User: A glutamine stands out on this target, a polar side chain on a helix whose neighbouring contact residues include several valines. The protein is a DUF2007 domain-containing protein from Spirochaetota, and I have a nanobody posed against it.
Target sequence: MKTIYSSAFQDDAVVLLSLLHSAGIEGAIMADKMHSMNPLFSFSSMGFDIIVPDEAEEDALALAKDYRERKIKNHP
Starting nanobody sequence: QVQLVESGGGLVQAGGSLRLSCAASRRLDSSYDMAWFRQAPGKEREFVAKIEGEDGSTTYGDSVKGRFTISRDKGKNTVYLQMDSLKPEDTAVYYCAALEPPRFSGPRIIRVYWGQGTQVTVSS

Backbone model:
Amino acid sequence: MKTIYSSAFQDDAVVLLSLLHSAGIEGAIMADKMHSMNPLFSFSSMGFDIIVPDEAEEDALALAKDYRERKIKNHP
Amino acid sequence: QVQLVESGGGLVQAGGSLRLSCAASRRLDSSYDMAWFRQAPGKEREFVAKIEGEDGSTTYGDSVKGRFTISRDKGKNTVYLQMDSLKPEDTAVYYCAALEPPRFSGPRIIRVYWGQGTQVTVSS
Repeated sequence: MKTIYSSAFQDDAVVLLSLLHSAGIEGAIMADKMHSMNPLFSFSSMGFDIIVPDEAEEDALALAKDYRERKIKNHP
Repeated sequence: QVQLVESGGGLVQAGGSLRLSCAASRRLDSSYDMAWFRQAPGKEREFVAKIEGEDGSTTYGDSVKGRFTISRDKGKNTVYLQMDSLKPEDTAVYYCAALEPPRFSGPRIIRVYWGQGTQVTVSS
């Protein structure tokens, strides 16, 4: 399993996951572990990681790169 | 395994209203969040609304805030999107999503189940 994308926003990760699945790549979102692992009750930055099988890493990274570039272009 | 079926889409005049429904194939416990996304031709899929299963909190995308209302039928496997003051820019395929929370033990994976989508077309 390889992490190929990380986002602070759940909706962003959900959209990329839908693109990966449409391309036949079996991915999943890993929830932010900071809330569970920090007993100090401080509010820490959240992350949503997309993981894929090792054999899909190259294709998944290409899709994620293209997705990120499209988002930047569409959000001036 | 969850299957979601959207309904209620159609053609409507600008300024009009529609109510979308999303039925789950089985009862979902209170830990599932339910959401609506939409995708217009040539655009990326966009977040519309989410209702959190734990406390019923709602979150909306900026472009729909104040016009759309997400709700969940208590005791049923159905989530709704009330869409008021519709604009041509709201034209899209609307997708229901169910977000299964991480399991108690093991990796903290969020699973996303999608419906097939329902078309909403808003004419001027």
Which residues meet at the interface, and where does that glutamine come in?

Reply: It is Q10 of the target, and K50 in the nanobody's CDR2 hydrogen-bonds to it. Numbering runs straight along each chain, not in an antibody scheme. Nearby, framework residues F37, F47 and W114 and CDR3 residue V112 cover the target's helix around D11, V14 and V15, while E44 forms a salt bridge with R70. Further along CDR3, R108 and I110 pair backbone to backbone with the target strand at A31 and I29. The side chain of I110 also packs against I29, A31 and F48. All of this is computed, not measured: the structures are models, and each change in binding reflects how a structure prediction model rates that mutant's interface.

User: Start with P101H/R108Y, both in CDR3. P101 has no steady contact with the target, and R108 lies against the target's K33. What does the mutant do?

Reply: Predicted binding is stronger, so both substitutions join the baseline. H101 now hydrogen-bonds to Q10, while K50 loses its own bond there. Y108 keeps the backbone pairing with A31 and packs on both A31 and K33. One likely factor is charge: R108 and K33 are both positive, and tyrosine removes that repulsion. The two changes arrive together, so their shares can't be separated.

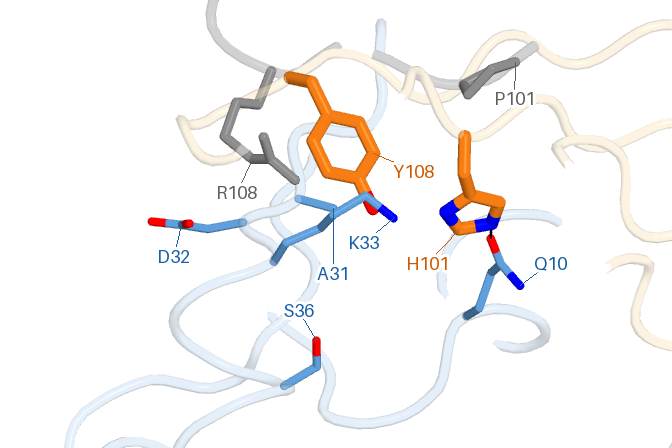
Close-up of R108Y and P101H, with the old side chains in gray, the new ones in orange and target residues including Q10, A31 and K33 in blue. These views use one predicted model apiece and draw its polar contacts as dashes; the text follows the consensus of the predictions, so the two can differ.

User: With H101 and Y108 in place, consider P102F/Y108M. P102 touches nothing steadily, and Y108 packs on A31 and K33. Does a phenylalanine beside H101, with a methionine at 108, change much?

Reply: Predicted binding is stronger again, and F102 and M108 become part of the baseline. The contacts offer no clear reason. F102 finds no steady partner on the target, and M108 keeps its backbone pairing with A31 but gives up the side-chain packing seen for Y108. Changes appear elsewhere: P107 now packs on the target's M30, and K50 regains its hydrogen bond to Q10 as H101 loses its own.

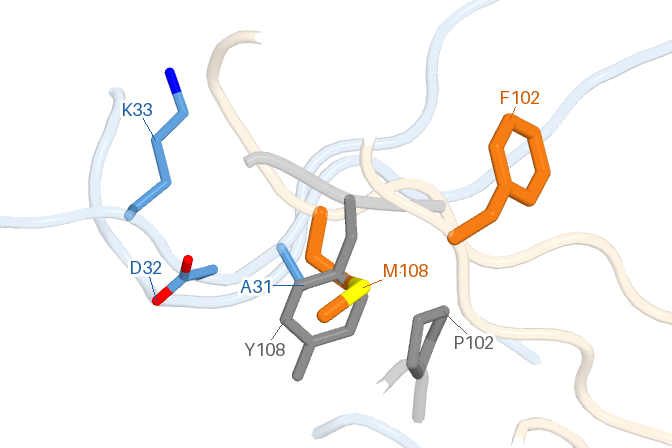
Close-up of Y108M and P102F, with target residues A31, D32 and K33.

User: Next is H101L/P107V. In the current baseline H101 only grazes Q10, and P107 rests on M30. Both replacements are hydrophobic. How does the mutant compare?

Reply: Predicted binding is much weaker, so H101 and P107 stay. L101 loses the slight contact with Q10, perhaps because an aliphatic side chain has little to offer a polar glutamine. V107 still packs on M30, as the proline does. Those small differences don't account for such a large drop.

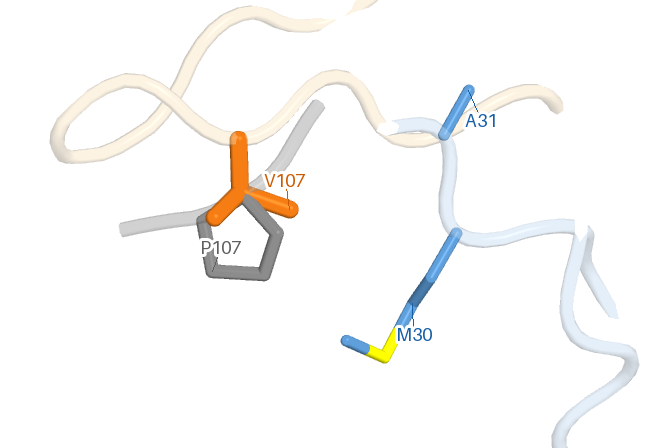
Close-up of P107V, with target residues M30 and A31.

User: What about L99Y/P107H? L99, in CDR3, makes only light contact with Q10 and V14 on the helix, while P107 faces M30 on the strand.

Reply: Predicted binding is stronger, and the baseline takes on both Y99 and H107. Y99 packs firmly on Q10 and V14, where leucine had only a light hold. H107 keeps the contact with M30 and adds a hydrogen bond to the target's D32. A larger aromatic ring at 99 and a polar, hydrogen-bonding side chain at 107 both plausibly help, but the pair doesn't show which matters more.

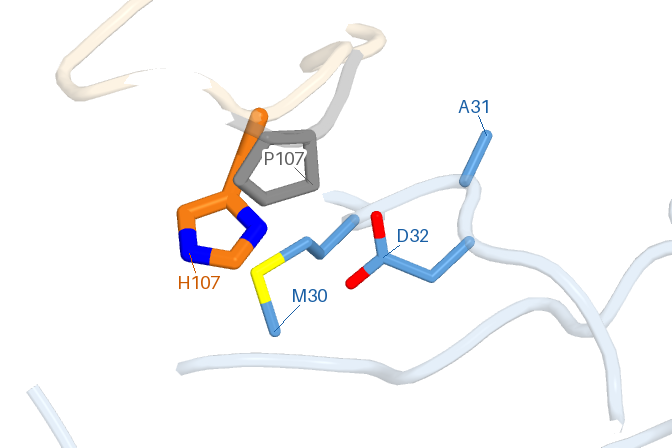
Close-up of P107H, with target residues M30, A31 and D32.

User: Now the two neighbouring isoleucines, I109N/I110V. I109 packs on M30. I110 pairs with I29 through its backbone and packs on I29, A31 and F48. What happens?

Reply: Predicted binding is much weaker, and the baseline keeps both isoleucines. The model no longer places this mutant with confidence, so its new contacts can't be read. Asparagine's polar side chain is probably a poor replacement for isoleucine against M30, and valine is slightly smaller than the isoleucine it replaces. The result doesn't divide the blame.

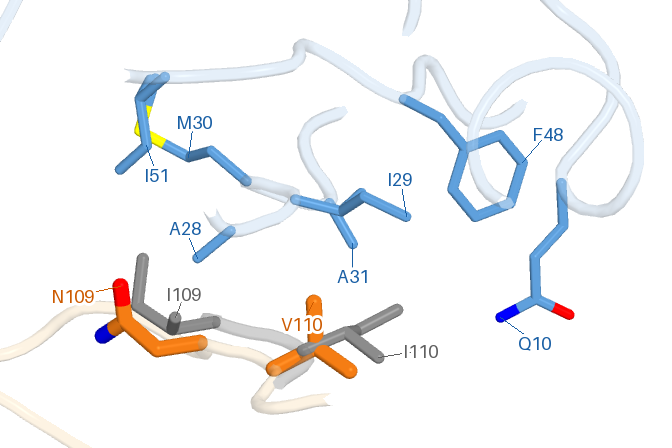
Close-up of I110V and I109N laid onto the earlier design's pose, with target residues including I29, M30, A31 and F48.

User: Try threonine twice, as H107T/I109T. H107 bonds to D32 and packs on M30, and I109 packs on M30 beside it.

Reply: This mutant's predicted binding is much weaker, leaving the baseline unchanged. T107 still packs on M30 but loses the hydrogen bond to D32. T109 has only faint contact with A28, I29 and M30. Threonine is smaller and more polar than isoleucine, which probably costs hydrophobic packing at 109.

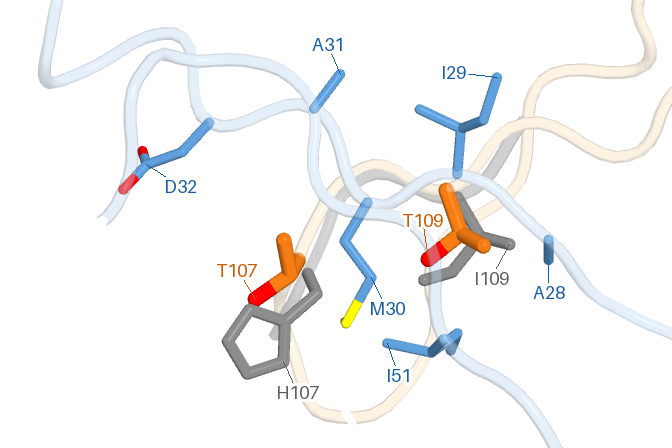
Close-up of I109T and H107T, with target residues including I29, M30 and D32.

User: Y99L/I109L puts leucine at two CDR3 positions. Y99 packs on Q10 and V14, and I109 on M30. Is leucine an adequate stand-in?

Reply: Not by this prediction: binding is weaker, though the drop is smaller than in the previous mutant, and the baseline holds. L99 slips back to light contact with Q10 and V14, plausibly because it lacks tyrosine's aromatic ring. L109 still packs on M30, so the listed contacts show no loss there.

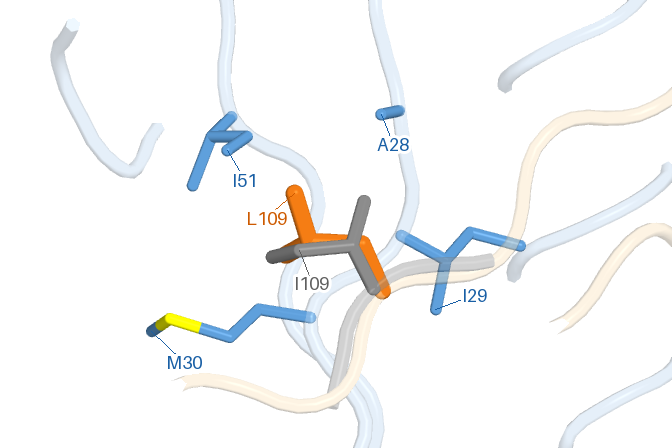
Close-up of I109L, with target residues A28, I29, M30 and I51.

User: I109F/I110V goes larger at one isoleucine and smaller at the next. Could phenylalanine reach more of the target?

Reply: It does reach more, yet predicted binding is much weaker and the baseline stands. F109 packs on I51 as well as M30. V110 keeps its backbone pairing with I29 but loses the side-chain packing on A31 and F48, and V112 loses its contact with L17. Valine's smaller side chain probably explains the thinner packing at 110, and the extra contact from F109 doesn't make up for the whole change.

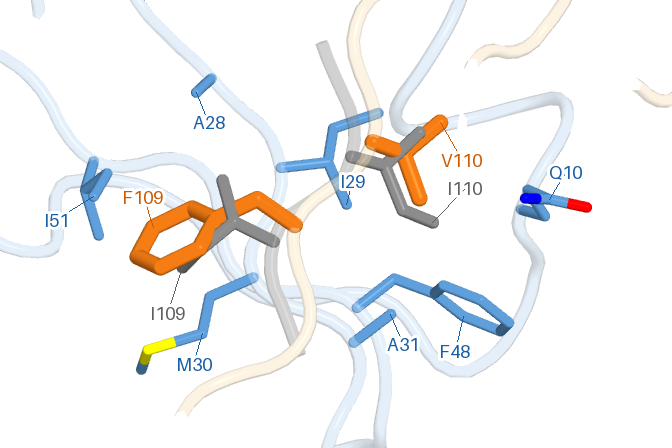
Close-up of I110V and I109F, with target residues including I29, M30, F48 and I51.

User: Consider Y99G/H107F. The first removes the side chain that covers Q10 and V14; the second puts a hydrophobic ring where H107 meets M30 and D32.

Reply: Predicted binding is much weaker, so Y99 and H107 remain. The model has no confident placement for the mutant, which leaves no reliable new contacts to describe. Glycine has no side chain to pack on Q10 and V14, and phenylalanine can't hydrogen-bond to D32 through its side chain. Either loss could contribute.

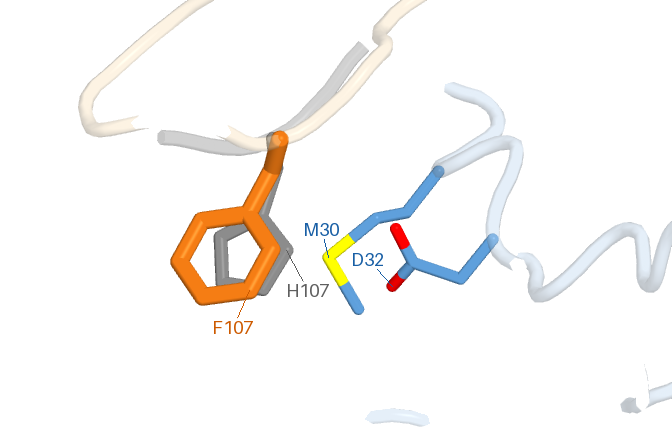
Close-up of H107F laid onto the earlier design's pose, with target residues M30 and D32.

User: Phenylalanine returns at 109 in Y99S/I109F, this time with a small polar serine at 99. How does that fare against the same baseline?

Reply: Predicted binding is much weaker, and neither substitution is kept. S99 only brushes Q10 and V14, and K50 loses its hydrogen bond to Q10. F109 again touches both M30 and I51. Serine is probably too small to replace tyrosine's packing on the helix.

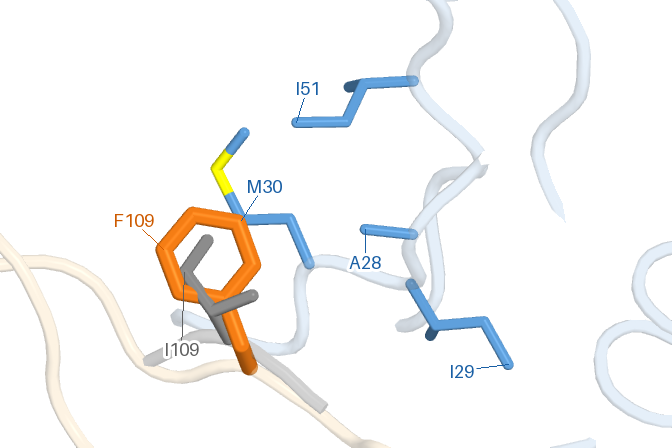
Close-up of I109F, with target residues A28, I29, M30 and I51.

User: H107N/V112M looks gentler. Asparagine is still polar, and methionine is still hydrophobic where V112 packs on V14 and L17. What is the effect?

Reply: Predicted binding is weaker, though not among the largest drops, and the baseline stays put. N107 keeps M30 but loses the hydrogen bond to D32, which may be part of the cost. M112 still packs on V14 and L17, so the contacts show no clear fault at that position.

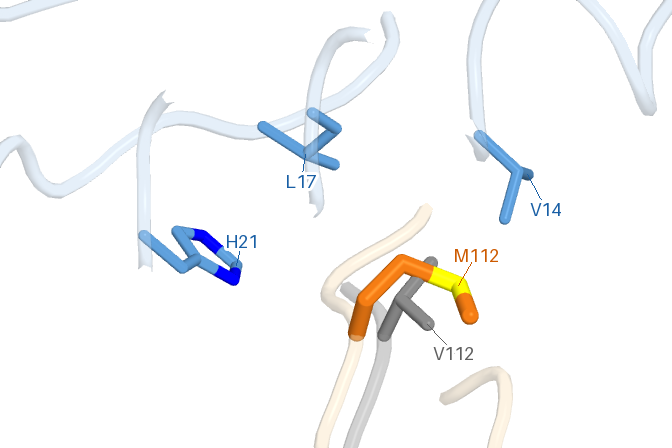
Close-up of V112M, with target residues V14, L17 and H21.

User: Y99K/I110L swaps the tyrosine near Q10 and V14 for a charged lysine, and changes I110 to its isomer leucine. Does the mutant hold up?

Reply: Its predicted binding is much weaker, and the baseline is retained. There is no trustworthy pose from which to read new contacts. Lysine's positive charge is probably a poor match for the hydrophobic side of V14. Leucine has the same size as isoleucine but a different shape, and its own effect stays unknown.

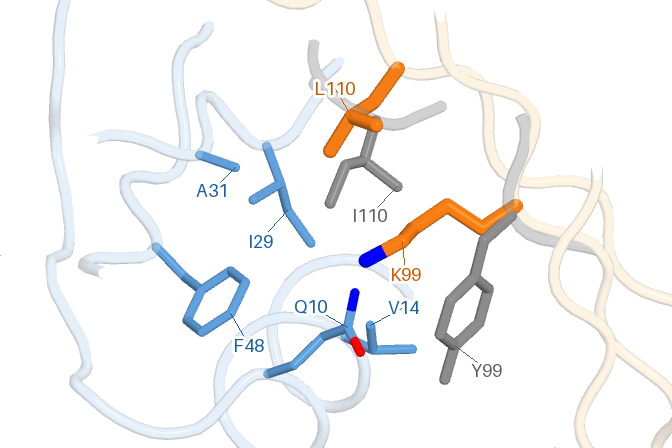
Close-up of I110L and Y99K laid onto the earlier design's pose, with target residues including Q10, V14, I29 and F48.

User: What of I109V/V112E? One trims the side chain on M30, and the other places a negative charge by V14 and L17.

Reply: Predicted binding is much weaker, so I109 and V112 stay. The mutant's pose is too uncertain to interpret. A charged glutamate probably sits badly against two hydrophobic residues, but the smaller valine at 109 may also contribute.

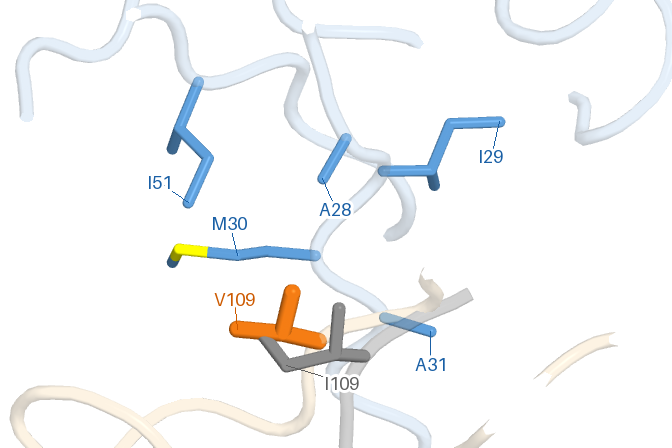
Close-up of I109V, with target residues including I29, M30 and I51.

User: K50R/I110A reaches into CDR2. K50 hydrogen-bonds to Q10, and arginine keeps its positive charge. I110A cuts back the side chain on I29, A31 and F48.

Reply: Predicted binding is much weaker, and the baseline is unchanged, despite several new polar contacts. R50 forms a salt bridge with D11, Y99 hydrogen-bonds to D11, and H101 to Q10. A110 keeps the backbone pairing with I29 but loses all the side-chain packing. That lost hydrophobic contact probably outweighs the polar gains, though the effect of K50R alone isn't known.

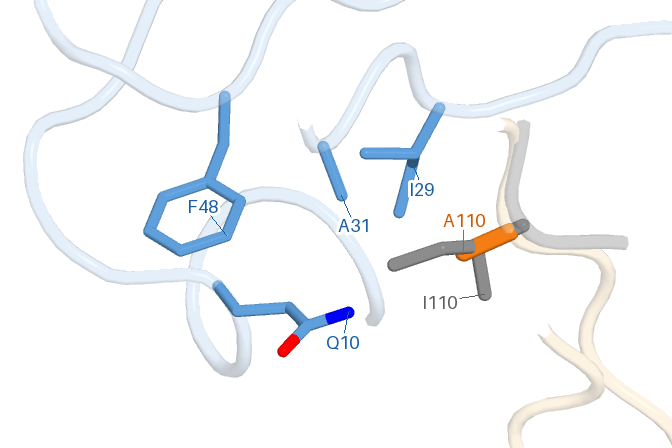
Close-up of I110A, with target residues Q10, I29, A31 and F48.

User: Y99N/V112T makes both residues facing the helix more polar. Y99 covers Q10 and V14, and V112 covers V14 and L17. What is predicted?

Reply: Much weaker binding, with the baseline carried on as before. The model can't settle on a pose, so the contacts of N99 and T112 are unknown. Both substitutions replace hydrophobic surface with more polar groups, a likely poor fit for V14 and L17.

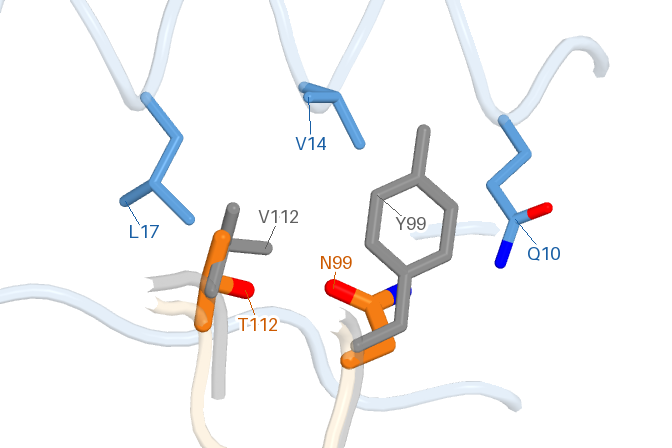
Close-up of V112T and Y99N laid onto the earlier design's pose, with target residues Q10, V14 and L17.

User: Y99Q/I109L pairs a glutamine facing Q10 with the leucine already seen at 109. Can a hydrogen bond replace the aromatic packing?

Reply: Predicted binding is much weaker, and the baseline keeps Y99 and I109. Q99 does hydrogen-bond to Q10, but its packing on Q10 and V14 is gone, and so is K50's bond to Q10. L109 still packs on M30. Y99L/I109L shares that leucine and falls less far, so with L109 present, leucine at 99 is predicted to be better than glutamine. Hydrophobic contact probably matters more here than one extra hydrogen bond.

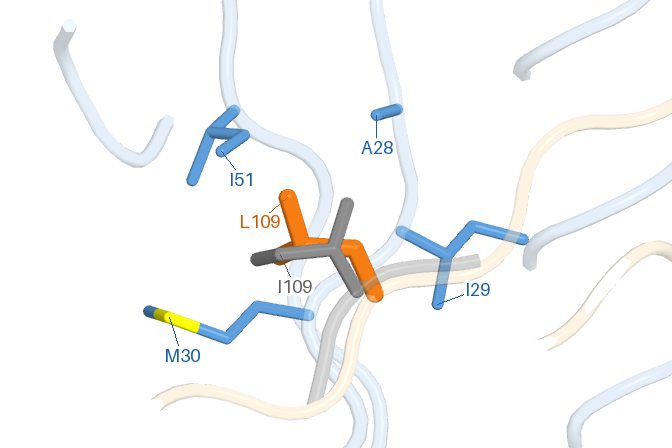
Close-up of I109L, with target residues A28, I29, M30 and I51.

User: Which design is the best overall, then?

Reply: It is the baseline carrying L99Y/P101H/P102F/P107H/R108M, with much stronger predicted binding than the starting nanobody. Whether it binds in reality is unknown.
Final nanobody sequence: QVQLVESGGGLVQAGGSLRLSCAASRRLDSSYDMAWFRQAPGKEREFVAKIEGEDGSTTYGDSVKGRFTISRDKGKNTVYLQMDSLKPEDTAVYYCAAYEHFRFSGHMIIRVYWGQGTQVTVSS

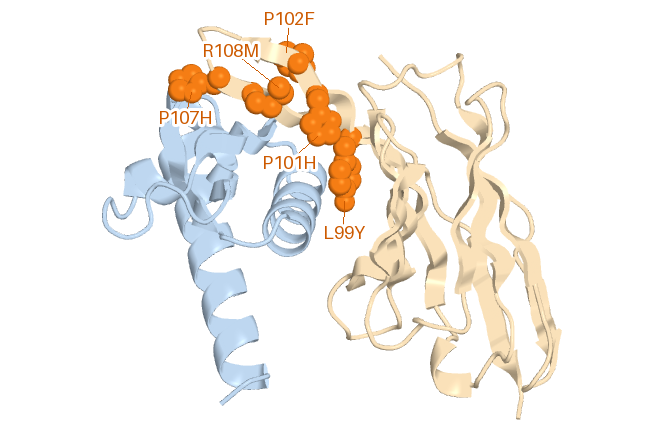
The whole final complex, with the target in pale blue, the nanobody in pale orange and the side chains that differ from the start as orange spheres.

User: So what does this target want from a binder?

Reply: The predictions favor a hydrophobic CDR3 edge paired with the target's strand, plus a few well-placed polar contacts. At 110, isoleucine fills the space by I29, A31 and F48; every mutant with valine, leucine or alanine there is predicted to be weaker. At 109, isoleucine against M30 is likewise favored over all five alternatives, even phenylalanine, which gains a contact. At 99, a large aromatic side chain suits Q10 and V14, while small, polar or charged replacements come with large losses. At 112, a compact hydrophobic residue suits V14 and L17, and mutants with a charge or added polarity there do badly.

At 107, the favored histidine combines contact with M30 and a hydrogen bond to D32. At 108, an uncharged side chain near K33 looks better than arginine. K50, E44 and the framework aromatics support the helix side, though only K50 is varied. Because every mutant changes two positions, these are patterns rather than separate proofs, and the benefit of F102 remains unexplained. The main things to avoid are trimming the hydrophobic contacts and trading them for polar ones.